Client: The target is a copper-binding protein from unclassified Limnohabitans, and the binder is a 75-residue minibinder built from helices and loops.
Target sequence: MVKFLKPMLSVLVLCGGLSCGMTGMAQTAPQTPQTRSSAAAFTEAEVKKVDLSTGKVTLRHGEIKSLDMPPMTMVFTVKDKSLLQGVVAGDQVRFVVVSENGKLVITELVK
Starting binder sequence: SSSMSEEEAERIRKIIKKIAEEIIEENKDDVKSGKIDKAVVIWKIAKEVVKRLGPKAIPFFDEVNDYASEKLDKI

Structure prediction before any mutation:
Amino acid sequence: MVKFLKPMLSVLVLCGGLSCGMTGMAQTAPQTPQTRSSAAAFTEAEVKKVDLSTGKVTLRHGEIKSLDMPPMTMVFTVKDKSLLQGVVAGDQVRFVVVSENGKLVITELVK
Amino acid sequence: SSSMSEEEAERIRKIIKKIAEEIIEENKDDVKSGKIDKAVVIWKIAKEVVKRLGPKAIPFFDEVNDYASEKLDKI
């Protein structure tokens, strides 16, 4: 099994109380890592339009330094349509986009 | 500043259109075949526009996106 990055291992160590999700009958939710912000290169944006049928979202985003992309409004494709669940026009979101295989793909999108 | 003259704005738009046309032409076969997405072409246009015109071009990027998208939809 691959060794996880230090932040993920640190979280597991901090869970030294190992009362993980199996106490879920006590309503302690196991894990979604969304309870702590990862250090990914998030960019702020306002959602202008959502198209669930095509998996596309129109974002008015700030500068994306990793791509040298200026602030603009652009249509992105999400990696998974589930990323757009509960997202509506007017929402303020943070997202991660990568350039891969000739496409700009959103890999994370959170409110 | 926001008080850019109309003549300078029109000159900037002409330069942007030239840049967009060049980059679209360079990439149109890849877009037609699906090798690259239209968003990647628009991203390339935006980078070149900032490189050549500097930050004064930023207010024009919604117009860049609209123009380039329209052109790319026609190929």
């Amino acid at each position: 099994m691959v060794k996880f990055l230090k932040p993920m291992l640190s979280v597991l160590v901090l869970c030294g109380g190992l009362s993980c999700g199996m106490t879920g009958m006590a309503q302690t939710a196991p894990q979604t890592p969304q309870t702590r912000s990862s250090a990914a290169a998030f960019t702020e944006a306002e959602v202008k339009k959502v198209d669930l049928s095509t998996g596309k979202v129109t974002l008015r985003h700030g500068e994306i330094k990793s791509l040298d992309m200026p602030p603009m409004t652009m249509v992105f494709t999400v990696k998974d349509k589930s990323l757009l669940q509960g997202v509506v026009a007017g929402d303020q979101v943070r997202f991660v986009v990568v350039s891969e295989n000739g496409k700009l793909v959103i890999t994370e999108l959170v409110k | 500043s926001s008080s850019m003259s109309e003549e300078e704005a029109e000159r900037i738009r002409k330069i942007i259109k030239k840049i967009a046309e060049e980059i679209i032409e360079e990439n149109k076969d890849d877009v037609k075949s699906g090798k690259i997405d239209k968003a990647v072409v628009i991203w390339k246009i935006a980078k070149e526009v900032v490189k050549r015109l500097g930050p004064k071009a930023i207010p024009f990027f919604d117009e860049v996106n609209d123009y380039a998208s329209e052109k790319l939809d026609k190929i």
Which part of the target does the binder sit on?

Consultant: On strand residues M72, T73, M74, V75, S99, K103 and L104, with L67 at a helix end and the loop residues D68, M69, P70, P71, N101 and G102. It is a largely greasy surface with exposed backbone and two charged residues, D68 and K103. The binder covers it with the loop around I36 and D37, helix 2 (W43 at its centre) and helix 3. All structures here are modelled, and every effect I report rests on how a structure prediction model scores the interface, not on a measurement.

Client: Take the triple mutant K35L, V40D, I42M. In the binder, loop residue K35 lies lightly against target N101 and G102, while V40 and I42, on helix 2, pack against target K103 and M74. Should this mutant be considered a downgrade from the parent sequence?

Consultant: Yes, a large predicted downgrade, so the parent sequence stays. The model settles on no reliable placement for the three new side chains, so there are no new contacts to interpret. Nor can the loss be assigned to any one edit.

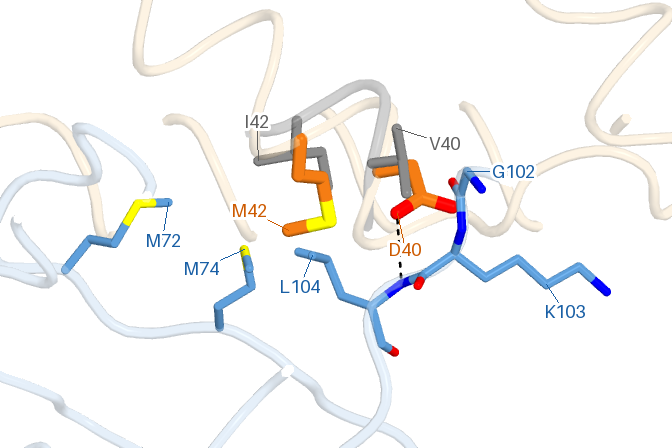
Binder edits V40D and I42M near target M72, M74, G102, K103 and L104, with old side chains gray, new ones orange and target residues blue. Here and below, any dashes link polar atoms that lie close in one sampled model; the text counts only contacts that most of the models share.

Client: Next, A39M, D62N, N65Q. A39, on helix 2, lies lightly against target M74, V75 and L104. On helix 3, D62 hydrogen-bonds to target T73, and N65 is only loosely near M72 and T73. Is this bad news for binding?

Consultant: It is, by the prediction: the mutant is worse, and the parent sequence is kept. M39 now packs on target M74, but binder I42 loses its own contact there. N62 is merely close to T73, without the hydrogen bond, and Q65 stays peripheral. Losing that bond may contribute, though the three edits can't be separated.

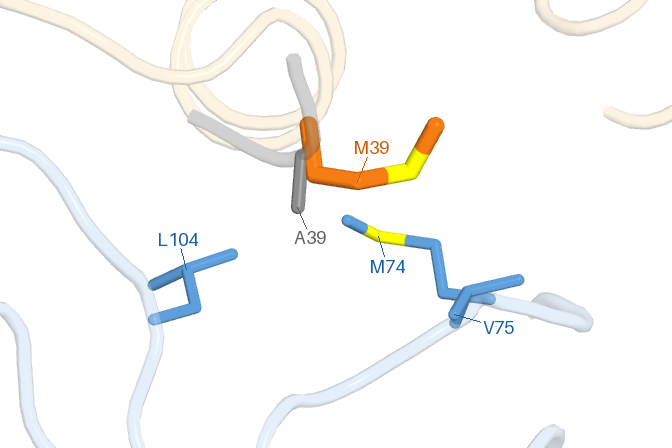
Binder edit A39M beside target M74, V75 and L104.

Client: What about D37T? D37 is in the binder's loop, where its backbone pairs with the backbone of target G102 and its side chain lies against target K103. Does the edit tend to improve or spoil binding?

Consultant: It is predicted to do neither, and the parent sequence keeps D37. T37 retains both the backbone pairing and the K103 contact. That pairing doesn't use the side chain, which probably explains the tolerance.

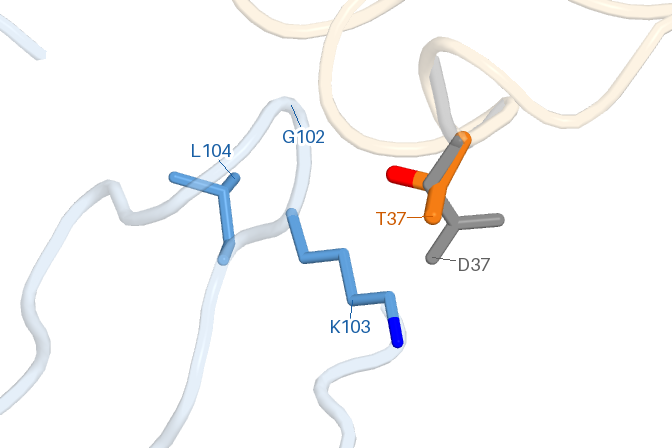
Binder edit D37T beside target G102, K103 and L104.

Client: And V49N? V49 is on helix 2 but has no steady contact with the target. Does the mutant bind more tightly than the parent sequence?

Consultant: No, just as tightly, according to the prediction, and the parent sequence is unchanged. N49 doesn't touch the target either, so a polar side chain here has little at the interface to alter.

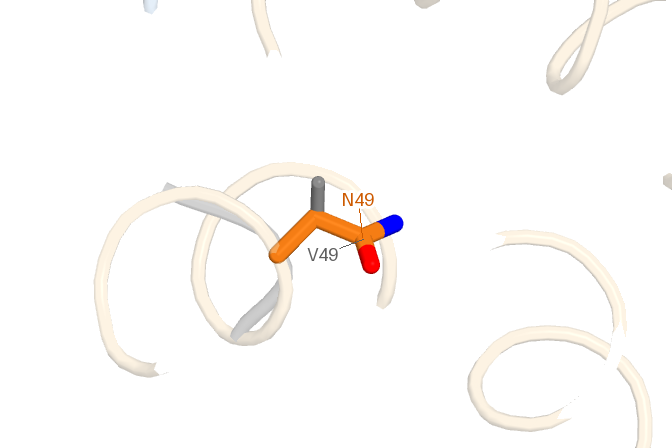
Binder edit V49N, with no target residue close enough to be drawn.

Client: Now A46Y. A46 is a small helix 2 residue packed on target P70. Is the mutant a downgrade?

Consultant: Yes, and a large one by prediction; A46 stays in the parent sequence. Y46 packs on target M72 instead of P70. Binder A39 and V40 pick up M74 and L104, but K47 loses D68 and V50 loses P70. The likely reason is size: tyrosine is much bulkier than alanine and may push neighbouring contacts aside.

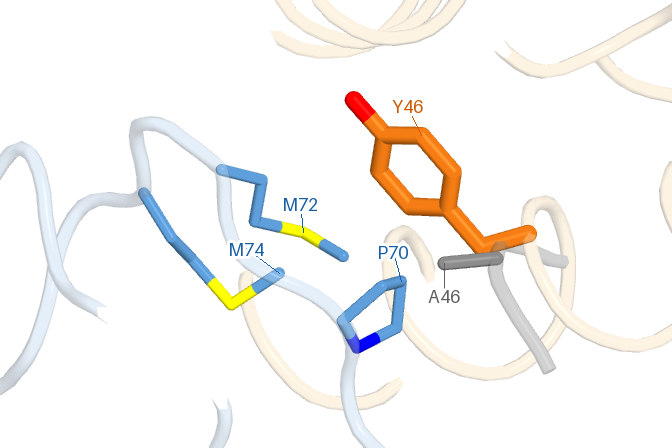
Binder edit A46Y beside target P70, M72 and M74.

Client: V40T, then. V40 packs on target K103 from helix 2. Is the edit bad news?

Consultant: No, it's good news: binding is predicted to be better, and V40T joins the parent sequence. T40 hydrogen-bonds to the backbone of target G102 and packs on that glycine. Nearby, the G34 backbone now bonds to K103, the D37 side chain bonds to the backbone of L104, and A39 packs on L104. Threonine's hydroxyl can form a hydrogen bond that valine's side chain cannot, which plausibly accounts for the gain.

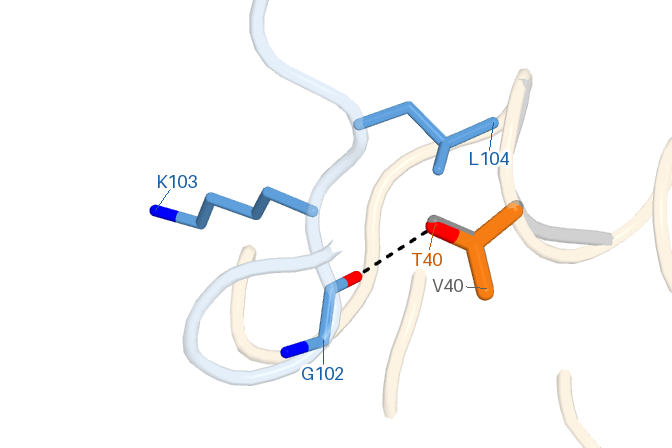
Binder edit V40T beside target G102, K103 and L104.

Client: With V40T in place, consider F61L. F61 is on helix 3, packed on target P70. Does the edit improve or spoil binding?

Consultant: It is expected to improve it, so L61 enters the parent sequence. L61 packs on both P70 and M72, and binder A46 now reaches M72 as well. The smaller, non-aromatic side chain may simply fit better between these greasy residues.

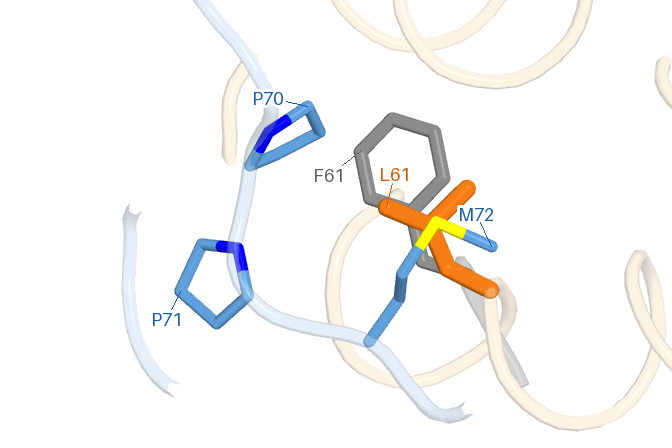
Binder edit F61L beside target P70, P71 and M72.

Client: The next mutant combines D37E, A46G and S69Q. D37 now has its backbone pairing with target G102, the K103 contact and the side-chain bond to the L104 backbone. A46 packs on P70 and M72, and S69, on helix 3, touches nothing steadily. Does this mutant bind more tightly?

Consultant: No, less tightly by prediction, and the parent sequence stands. E37 keeps the backbone pairing and K103 but loses the L104 bond. G46 has only slight contact with P70 and M72, and Q69 just reaches V75. W43 gains M74, while I36 loses G102 and A39 loses L104. Glycine's missing side chain may matter, but so may E37; the combination doesn't tell them apart.

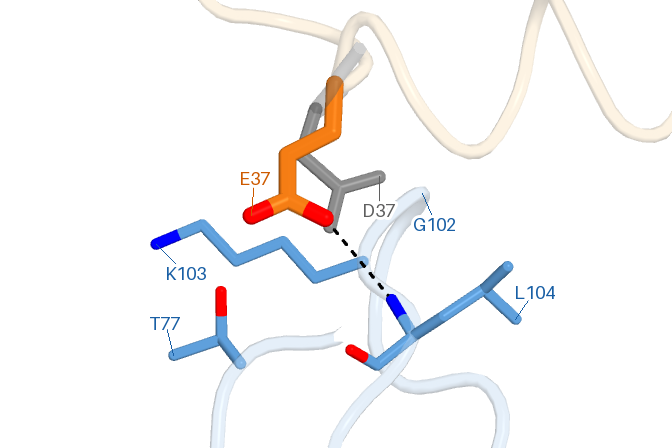
Binder edit D37E near target T77, G102, K103 and L104.

Client: How about D37P alone, replacing that same well-connected aspartate? Is it a downgrade?

Consultant: Yes, a large one in the model, so D37 remains. P37 still packs on target K103, but the backbone pairing with G102 and the side-chain bond to L104 are both gone, as are I36's contact with G102 and A39's with L104. Proline is rigid and poorly suited to backbone pairing, a likely cause.

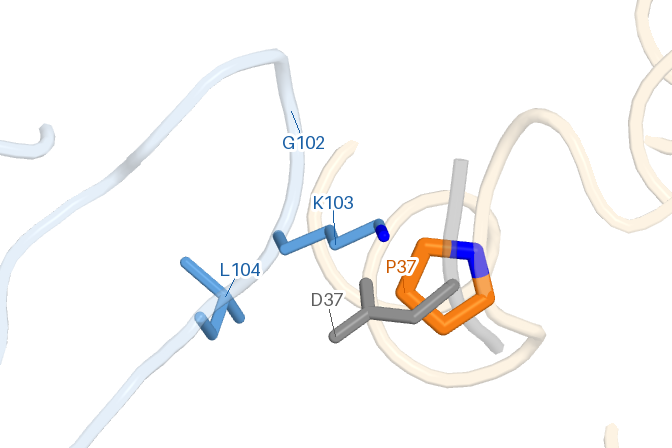
Binder edit D37P beside target G102, K103 and L104.

Client: Then K35T, D37E, L61W. K35 is lightly placed against target N101 and G102, D37 has the three interactions just discussed, and L61 packs on P70 and M72. Is this bad news?

Consultant: Yes, very bad news for predicted binding; the parent sequence is unchanged. T35 touches nothing steadily, E37 is only loosely near T77 and K103, and W61 packs on P70 but not M72. W43 gains M74, yet I36, A39 and I42 lose G102, L104 and M74 respectively. The broad loss of contacts fits the result, but no single edit can be blamed.

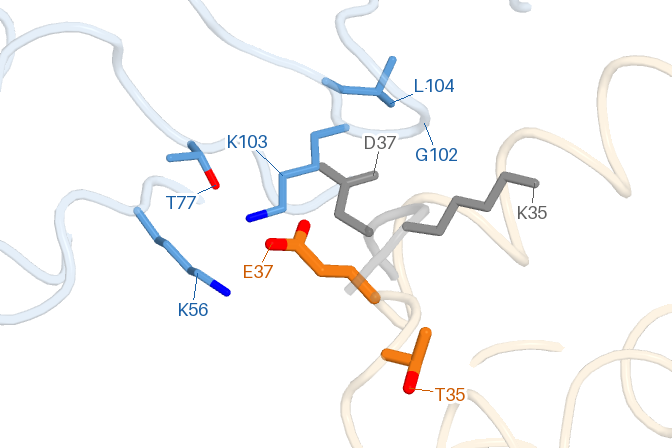
Binder edits K35T and D37E near target K56, T77, G102, K103 and L104.

Client: K47M next. K47 is a helix 2 lysine packed on target D68. Does the edit improve or spoil binding?

Consultant: It seems to do neither in the prediction, and K47 stays in the parent sequence. M47 has only light contact with L67 and D68. Positive charge beside D68 looks sensible, but apparently little depends on it here.

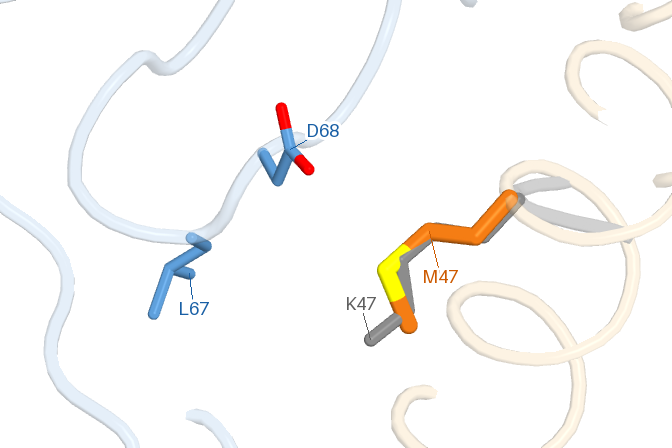
Binder edit K47M beside target L67 and D68.

Client: And L61Y, at the helix 3 position that packs on target P70 and M72? Does this mutant bind more tightly?

Consultant: No, less tightly, the model suggests, so L61 is retained. Y61 packs on P70 and P71 but gives up M72. The larger, aromatic side chain probably fits this spot less well than leucine.

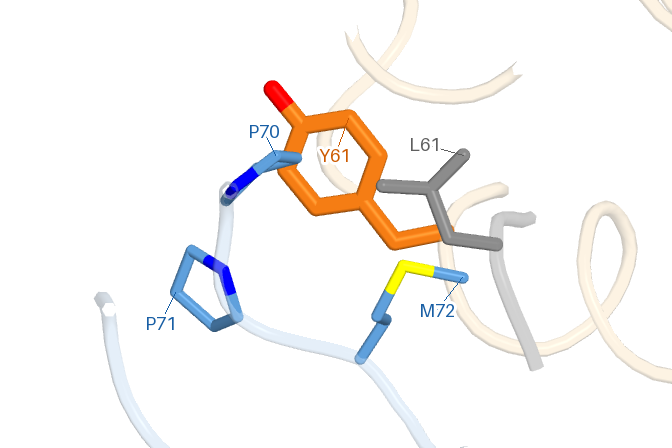
Binder edit L61Y beside target P70, P71 and M72.

Client: Now K35M, A39T, L61W. K35 has its light contact with target N101 and G102, A39 packs on L104, and L61 packs on P70 and M72. Is the mutant a downgrade?

Consultant: Yes, a large predicted one, and the parent sequence holds. Some contacts actually increase: T39 packs on M74 and L104 and bonds to the V75 backbone, W61 keeps P70 and M72 and bonds to the P71 backbone, and T40 packs on G102. M35 is as peripheral as K35 was. However, D62 loses its hydrogen bonds to T73, which may weigh heavily. The edits' separate shares are unknown.

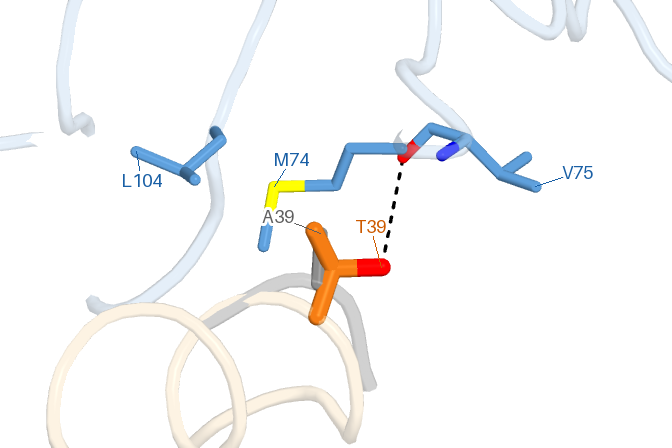
Binder edit A39T beside target M74, V75 and L104.

Client: D37V, then, at the loop position that bonds to target G102 and L104 and packs on K103. Is it bad news?

Consultant: Yes, it's predicted to weaken binding greatly, so D37 stays. V37 retains the backbone pairing and K103 but loses the L104 bond, and A39 shifts from L104 to M74. Valine's side chain can't hydrogen-bond, which is the probable cost.

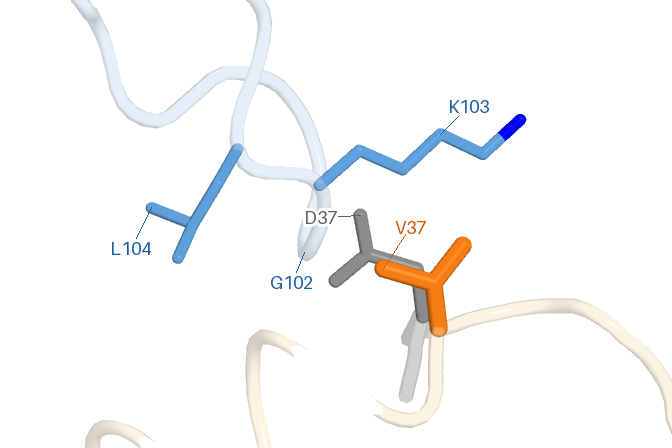
Binder edit D37V beside target G102, K103 and L104.

Client: Consider I16M, K47R, S69Q. I16, on helix 1, and S69, on helix 3, have no steady target contact; K47 packs on target D68. Does the combination improve or spoil binding?

Consultant: It is predicted to improve it, and all three edits enter the parent sequence. R47 still packs on D68, keeping a positive charge beside a negative one. M16 and Q69 touch nothing steadily, while the unedited I58 now packs on P70. The contacts don't show which edit helps, or why I58 moves in.

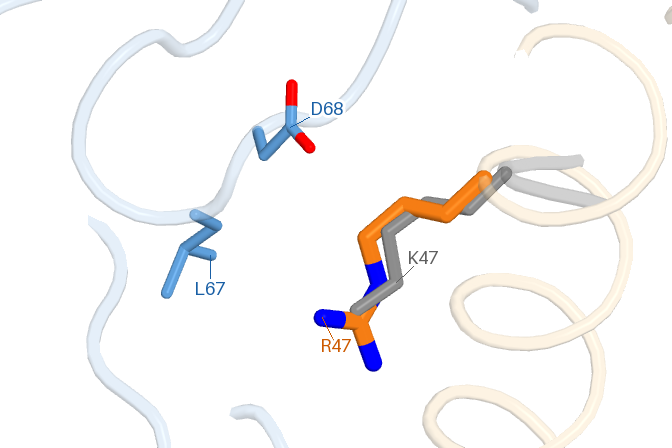
Binder edit K47R beside target L67 and D68.

Client: And D66A? D66 is on helix 3, with no steady contact to the target. Does the mutant bind more tightly than the parent sequence?

Consultant: No, just as tightly by prediction, so D66 stays. A66 makes no steady contact either, consistent with a position that plays little direct part.

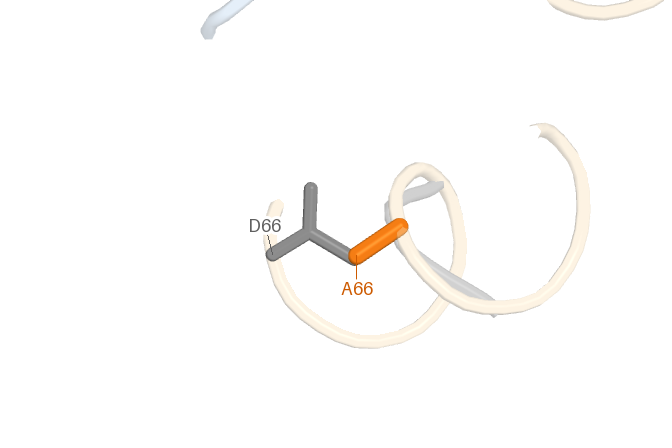
Binder edit D66A, with no target residue close enough to be drawn.

Client: Which sequence is the best overall?

Consultant: The current parent sequence, which carries I16M, V40T, K47R, F61L and S69Q. Its predicted binding is far better than the starting design's.
Final binder sequence: SSSMSEEEAERIRKIMKKIAEEIIEENKDDVKSGKIDKATVIWKIAREVVKRLGPKAIPFLDEVNDYAQEKLDKI

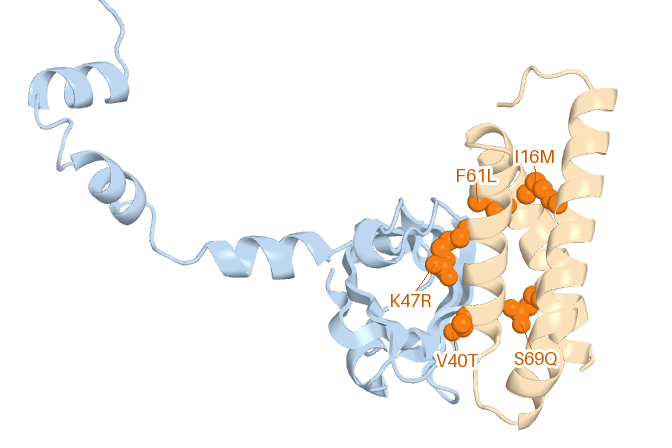
The whole final complex, with the target pale blue, the binder pale orange and the side chains that differ from the start shown as orange spheres.

Client: So what does this target want from a binder?

Consultant: At the G102 to L104 edge, the predictions favor a loop that pairs with the target's backbone, plus small polar side chains. T40 is the clearest case. D37 suits the improved design: proline and valine there are each predicted to cost a lot, and glutamate appears only in losing combinations. Threonine was neutral at 37, but only before V40T, when D37 had no bond to L104.

Around P70 and M72, they favor compact, greasy side chains. Leucine at 61 outperforms phenylalanine and tyrosine, and tryptophan appears only in mutants that fare much worse. Position 46 favors alanine: tyrosine is heavily penalized, and glycine is doubtful, having been tried only alongside other edits. W43 spans L67, M69, S99 and L104, and I42 covers M74; W43 was never varied and I42 only in combination, so keeping both is the cautious choice. So is keeping D62, whose bonds to T73 are missing or weakened in two poorer mutants.

Beside D68, a positive residue at 47 is reasonable but not essential, since methionine is predicted to do as well as lysine. Avoid bulk at 46, aromatics at 61, and proline or valine at 37. Expect little from single edits at 49 or 66, which face away from the target's contacts.